# Reading an Antibody Interface on a Small Zinc-Binding Domain

## The acid at the light-chain side: E33

E33, a single acidic residue on a helix, draws much of the attention at this site. It belongs to the target, a ClpX-type ZB domain-containing protein from Bradyrhizobium; such domains typically hold zinc through cysteines. Around E33 lie hydrophobic F9 and V37, the cysteines C10 and C34, and two basic residues, R11 and R45.

The binder is an antibody Fv with a heavy and a light chain. Structures and binding effects here are all computed, not measured, and any of them may be mistaken. Residues are numbered sequentially along each chain, not by an antibody scheme.

Target sequence: MTSDVICSFCRMEAQHVLAIVTAPDGAAAICDECVQVCVQAIAARSPEWLEKHRRFVGELGSSGGFQRE

Starting binder, heavy and light chains: VH: EVQLVQSGAEVKKPGSSVKVSCKASGGTISDYLINWVRQAPGQGLEWMGGIVPILNIINYAQKFQGRVTITADESTSTAYMELSSLRSEDTAVYFCARNSKDNFSYIDIWGQGTMVTVSS VL: QSVLTQPPSASGTPGLRVTISCSGSSSILGKYFVNWYQHLPGTAPKLLIHSDDKRPSGVPDRFSGSKSGTSASLAISGLQSEDEADYYCAAFVRNKFAVVFGGGTKLTVL

In the starting design, light K31 and R94 form salt bridges with E33, while light Y32 and N95 hydrogen-bond to it. Heavy L55 packs on F9, heavy I57 on V37, and CDR-H3 covers C10, R11 and M12. Each step below is compared with the parent sequence, meaning the best design so far.

## CDR-H2 and its neighbors across the site

Step 1. Here is the call for heavy L55->D / light K31->Y / light Y32->H / light N95->M: binding is predicted to be sharply down. In the parent sequence, L55 packs on F9 and the three light residues all engage E33; N95 also reaches Q36 and Q40. The model finds no trustworthy placement for the variant. Losing K31's positive charge opposite E33 may contribute, but the four changes cannot be separated. The parent sequence stays.

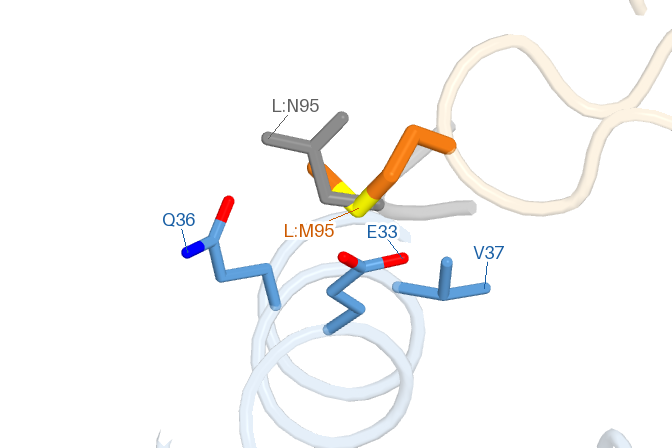
Light N95->M, with the old side chain gray, the new one orange and target residues E33, Q36 and V37 blue. Dashes in these pictures mark polar contacts in a single prediction; the text goes by what most predictions agree on, which may be fewer bonds.

Step 2. Benchmarked against the parent sequence, the heavy L55->R variant is predicted to rank far lower for binding. L55, in CDR-H2, packs its greasy side chain on F9. With arginine there, no reliable pose emerges, plausibly because a charged group is a poor partner for a hydrophobic ring. L55 is kept.

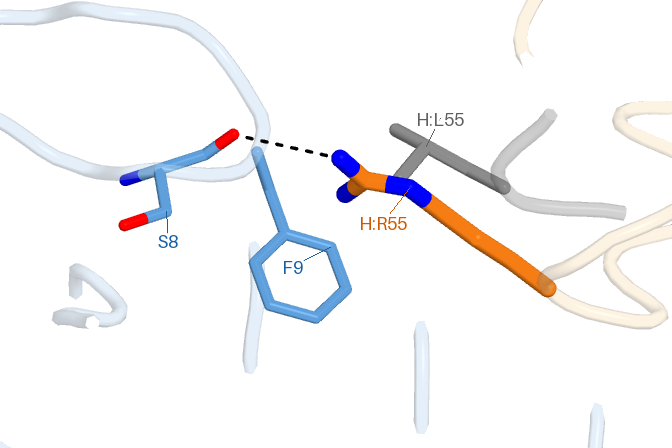
Heavy L55->R beside target residues S8 and F9.

Step 3. One would expect the heavy N56->R variant, compared with the parent sequence, to bind the target far more weakly. N56 makes only slight contact with the target's R45, and the variant's own pose is too uncertain to interpret. A likely reason is repulsion between two positive charges. N56 remains.

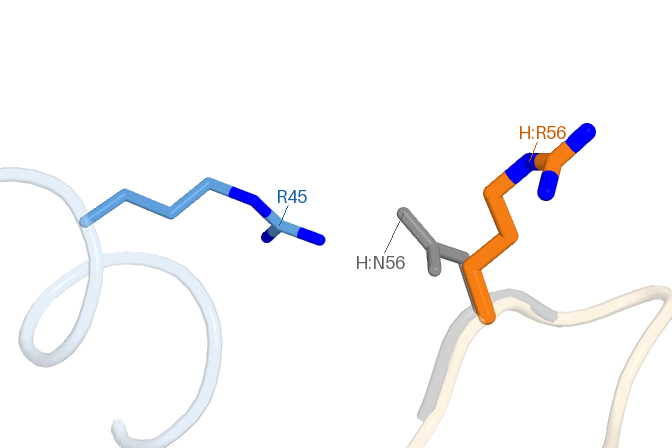
Heavy N56->R near target residue R45, with the variant laid onto the earlier design's pose.

Step 4. In the light N95->I variant, the binder's predicted hold on the target is weaker. N95, in CDR-L3, packs on E33 and Q36, hydrogen-bonds to Q36, and offers backbone hydrogen bonds to E33 and Q40. I95 keeps the backbone bond to E33 and the packing on Q36, but loses the rest. Light R94 gains a hydrogen bond to the backbone of H16, while heavy I57 loses its packing on V37. Isoleucine's side chain cannot hydrogen-bond, which probably costs something beside polar Q36. N95 stays.

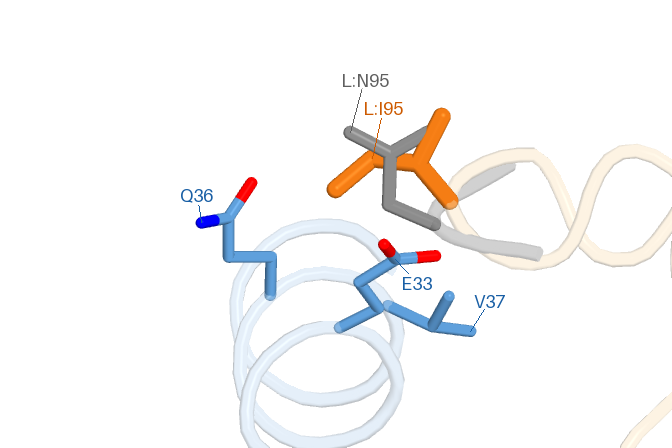
Light N95->I, with target residues E33, Q36 and V37.

Step 5. Here is the call for heavy N56->Y: binding is predicted to be up. Where N56 only grazed R45, Y56 makes a hydrogen bond to it through its backbone. The new side chain itself shows no listed contact, so why tyrosine helps is only partly explained. Y56 is carried forward into the parent sequence.

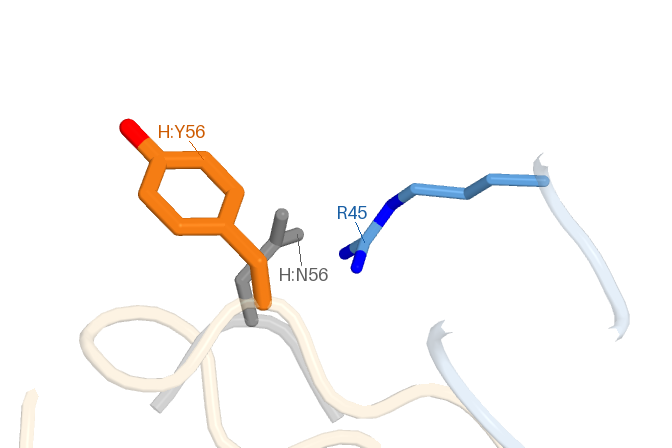
Heavy N56->Y near target residue R45.

Step 6. Benchmarked against the parent sequence, the heavy Y56->D variant is predicted to rank higher for binding. D56 loses the backbone hydrogen bond to R45 and has no steady contact of its own; elsewhere, heavy D31 in CDR-H1 gains a salt bridge with R11. An acid near basic R45 is plausibly favorable, though the contacts do not show it directly. D56 replaces Y56 in the parent sequence.

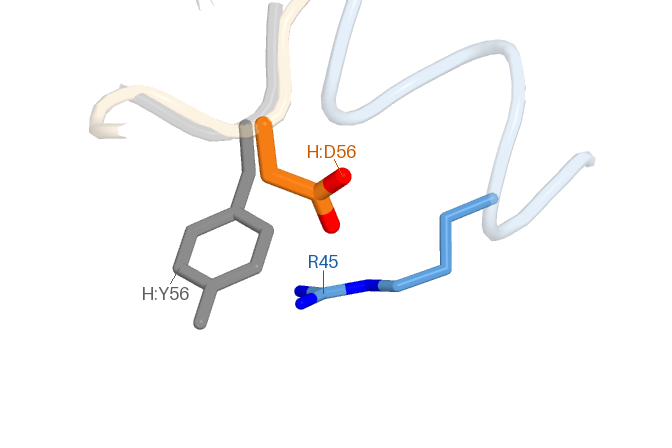
Heavy Y56->D near target residue R45.

## CDR-H3 over C10, R11 and M12

Step 7. One would expect the heavy N103->K variant, compared with the parent sequence, to bind the target far more weakly. K103 keeps N103's packing on R11 and M12 and adds a salt bridge with the target's E13. Heavy I57 also gains packing on F9, and light R94 on M12. Against this, heavy D31 loses its salt bridge with R11, and heavy F104 loses both its packing on F9 and its backbone-to-backbone hydrogen bond with C10. A second positive charge beside R11 may be unwelcome. N103 is retained.

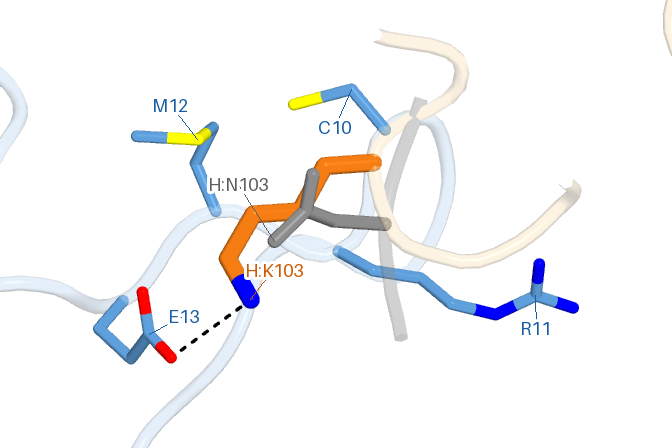
Heavy N103->K among target residues C10, R11, M12 and E13.

Step 8. In the heavy P53->L / heavy N99->S / heavy F104->G / light F33->Y variant, the binder's predicted hold on the target is much weaker. In the parent sequence, P53 has no steady contact and N99 only brushes R11. F104 packs on F9 and C10, while light F33, in CDR-L1, packs on M12 and H16. No dependable pose is found for the variant. Glycine has no side chain to cover F9, a possible factor, but the substitutions came together and none can be singled out. All four are dropped.

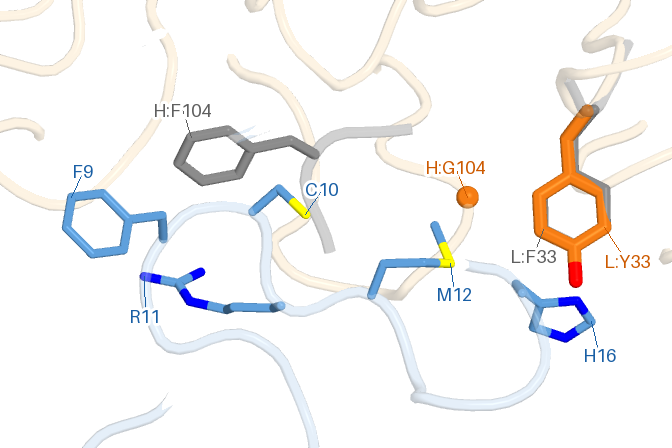
Heavy F104->G and light F33->Y near target residues F9, C10, R11, M12 and H16, with the variant laid onto the earlier design's pose.

## The light chain around E33 and C34

Step 9. Here is the call for light Y32->R: binding is predicted to be sharply down. Y32, in CDR-L1, packs on E33 and hydrogen-bonds to it. The arginine variant has no pose worth reading. Its charge is opposite to E33's, yet that does not rescue it; the loss of the aromatic ring may matter more. Y32 stays.

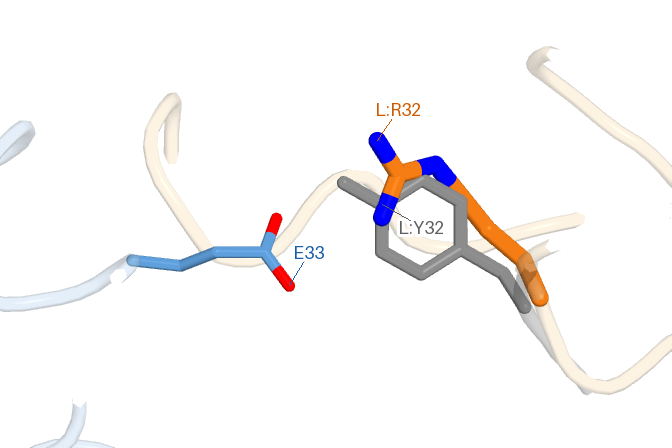
Light Y32->R facing target residue E33, with the variant laid onto the earlier design's pose.

Step 10. Benchmarked against the parent sequence, the light F97->L variant is predicted to rank far lower for binding. F97, in CDR-L3, packs on C10, C34 and V37. The model cannot place the leucine variant with confidence. Leucine is still hydrophobic but smaller and not aromatic, so it probably fills this patch less well. F97 is kept.

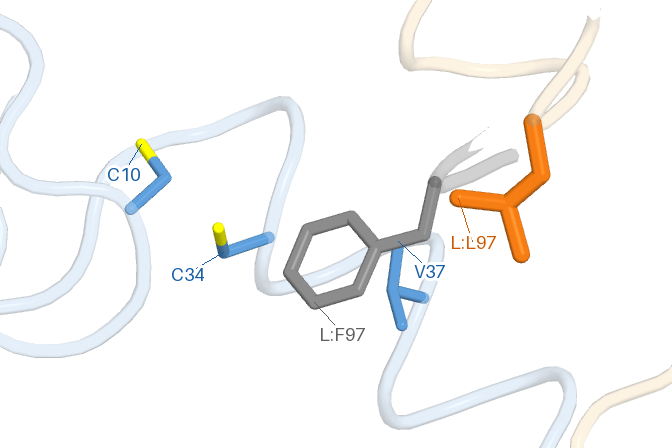
Light F97->L beside target residues C10, C34 and V37.

Step 11. One would expect the light K31->R variant, compared with the parent sequence, to bind the target far more weakly. K31 forms a salt bridge with E33, and arginine carries the same positive charge, yet no convincing pose results. Charge alone is evidently not enough in the model, and the contacts do not say why. K31 remains.

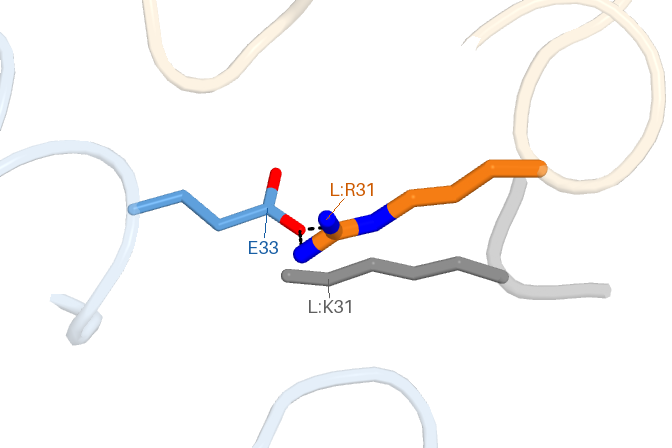
Light K31->R facing target residue E33.

## CDR-H3 together with light R94

Step 12. In the heavy K101->Y / heavy N103->M / heavy F104->L / light R94->Q variant, the binder's predicted hold on the target is much weaker. K101 barely meets R11, N103 packs on R11 and M12, and F104 covers F9 and C10. Light R94 packs on C10, V17 and E33 and forms a salt bridge with E33. The variant's placement is too uncertain to compare. Glutamine is neutral, so the charge pairing with E33 would go, but no single change can be blamed. The parent sequence is unchanged.

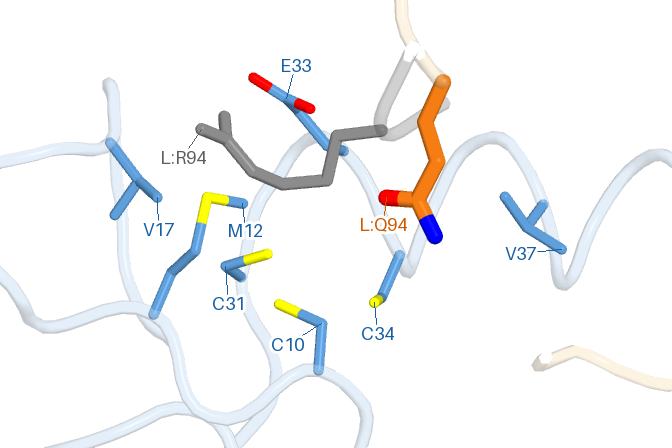
Light R94->Q among target residues C10, M12, V17, C31, E33, C34 and V37.

Step 13. Here is the call for heavy D31->Y / heavy Y32->H / heavy N103->W / light R94->S: binding is predicted to be sharply down. D31 pairs with R11 through a salt bridge and a backbone hydrogen bond, Y32 just touches R11, N103 packs on R11 and M12, and light R94 pairs with E33. The model offers no firm pose in exchange. Two opposite-charge pairings are removed at once, a reasonable suspect, though the changes are not isolated. None is carried forward.

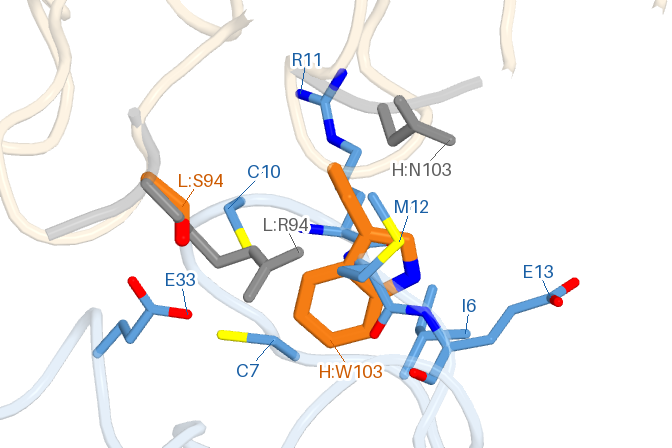
Light R94->S and heavy N103->W near target residues I6, C7, C10, R11, M12, E13 and E33, with the variant laid onto the earlier design's pose.

## CDR-L1 against E33

Step 14. Benchmarked against the parent sequence, the light Y32->F variant is predicted to rank far lower for binding. F32 still packs on E33 but loses the hydrogen bond. Light N95 also loses its backbone hydrogen bond to E33, and heavy F104 its packing on F9. Phenylalanine keeps the ring but lacks the hydroxyl, which suggests that the polar group matters beside this acid. Y32 stays.

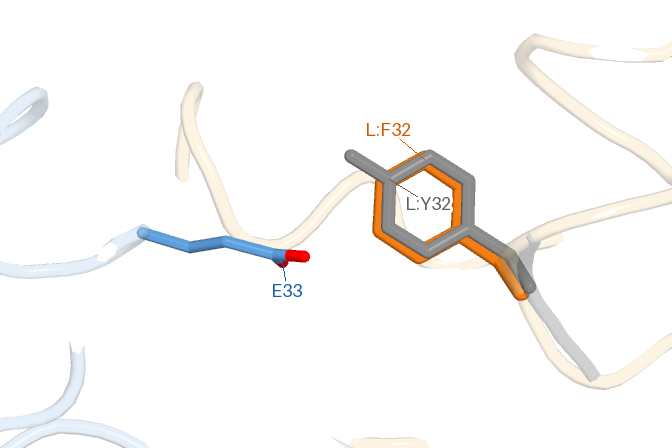
Light Y32->F facing target residue E33.

Step 15. One would expect the heavy D102->Y / light K31->G / light Y32->F / light N95->Q variant, compared with the parent sequence, to bind the target far more weakly. D102 hardly meets R11, whereas the three light residues supply much of the contact with E33, and N95 also engages Q36 and Q40. No usable pose is returned. Y32->F alone already carries a large predicted loss, so it may account for much of this one; the other three remain unresolved. The parent sequence is kept.

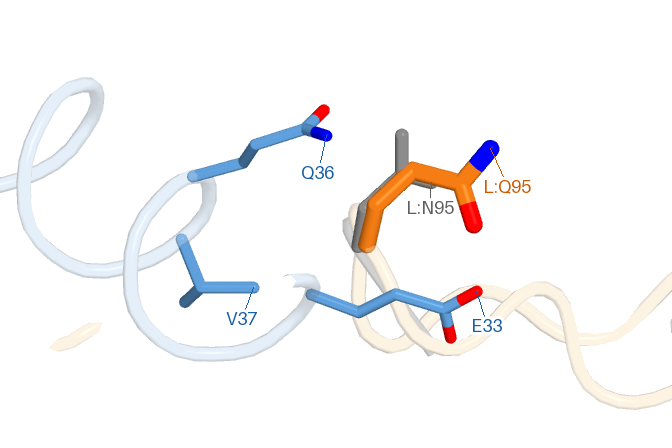
Light N95->Q with target residues E33, Q36 and V37.

## The hydrophobic patch: F9, C10, C34 and V37

Step 16. In the heavy I54->V / heavy L55->F / light F92->W / light F97->Y variant, the binder's predicted hold on the target is stronger. V54, like I54, has no steady contact. F55 keeps L55's packing on F9, and W92 newly packs on C10. Y97 stays on C34 and V37 but gives up C10. Heavy I57 gains packing on F9 and light R94 a hydrogen bond to the backbone of H16, while heavy F104 loses F9. Added aromatic surface plausibly suits this patch, but the gain belongs to the set. All four substitutions join the parent sequence.

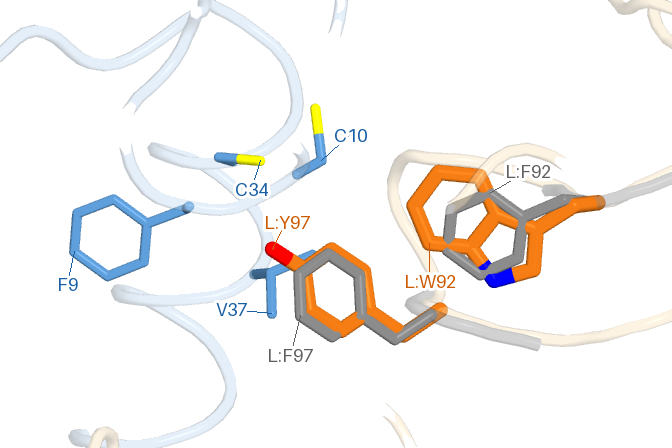
Light F97->Y and light F92->W near target residues F9, C10, C34 and V37.

Step 17. Here is the call for heavy I57->V: binding is predicted to be about flat. V57 keeps the packing on V37 but loses F9. Heavy D56 gains packing on R45, while heavy D31 loses its backbone hydrogen bond to R11. Valine is slightly smaller and equally greasy, so a near-even exchange is plausible. I57 stays in the parent sequence.

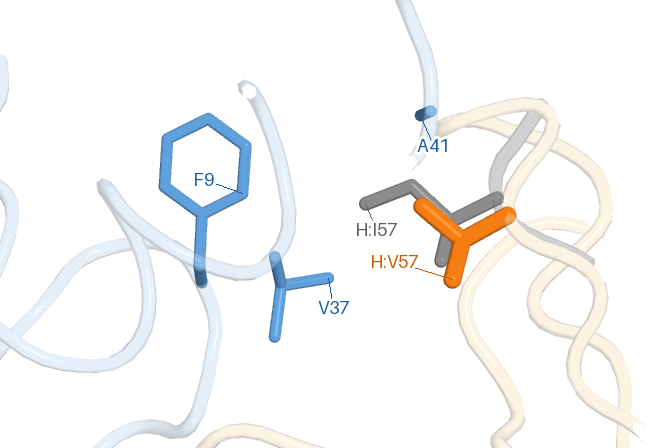
Heavy I57->V near target residues F9, V37 and A41.

## The finished design

The overall best is the design from step 16. It differs from the start by heavy I54->V, L55->F and N56->D, and light F92->W and F97->Y, and its predicted binding is far stronger than the starting design's. In its modelled interface, heavy D56 meets R45 through both a salt bridge and a backbone hydrogen bond.

Final binder, heavy and light chains: VH: EVQLVQSGAEVKKPGSSVKVSCKASGGTISDYLINWVRQAPGQGLEWMGGIVPVFDIINYAQKFQGRVTITADESTSTAYMELSSLRSEDTAVYFCARNSKDNFSYIDIWGQGTMVTVSS VL: QSVLTQPPSASGTPGLRVTISCSGSSSILGKYFVNWYQHLPGTAPKLLIHSDDKRPSGVPDRFSGSKSGTSASLAISGLQSEDEADYYCAAWVRNKYAVVFGGGTKLTVL

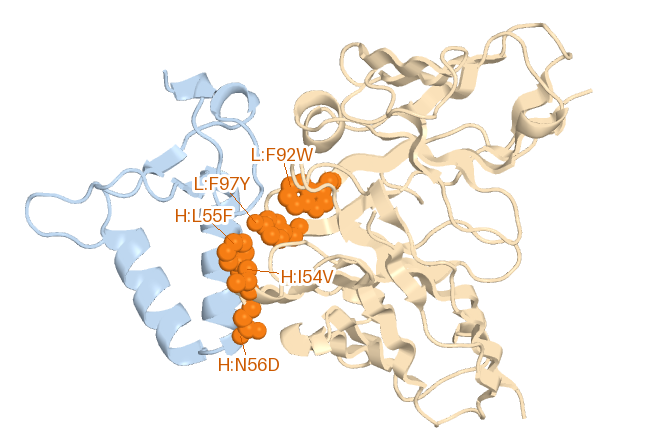
The whole final complex, target pale blue and binder pale orange, with side chains that differ from the start shown as orange spheres.

## What this target wants from a binder

Around E33, the predictions favor keeping light K31 and Y32 exactly as they are. Arginine fails to replace either one, and phenylalanine at 32 also falls far short: this position appears to need both a ring and a polar group. Light R94 is best kept for its charge, though its replacements were tried only in groups. Light N95 favors a polar side chain of its own size; isoleucine alone is predicted to be weaker, while methionine and glutamine were never isolated.

On the hydrophobic patch, the predictions favor an aromatic residue at light 97, since leucine is far worse and tyrosine is tolerated within a stronger set. Heavy 55 should be hydrophobic to face F9, and arginine there is best avoided. Phenylalanine at heavy 55 and tryptophan at light 92 look promising, but their separate effects are unknown. Heavy 57 accepts isoleucine or valine about equally.

Near the basic residues R11 and R45, the predictions favor acids over added positive charge. Heavy 56 does best as aspartate, with tyrosine next, asparagine behind and arginine far worse. Heavy N103 is better left alone than changed to lysine, even though lysine finds a new salt bridge: one gained contact does not guarantee a better interface. Heavy D31 and F104 also look worth keeping, with less certainty, because they were changed only alongside other residues.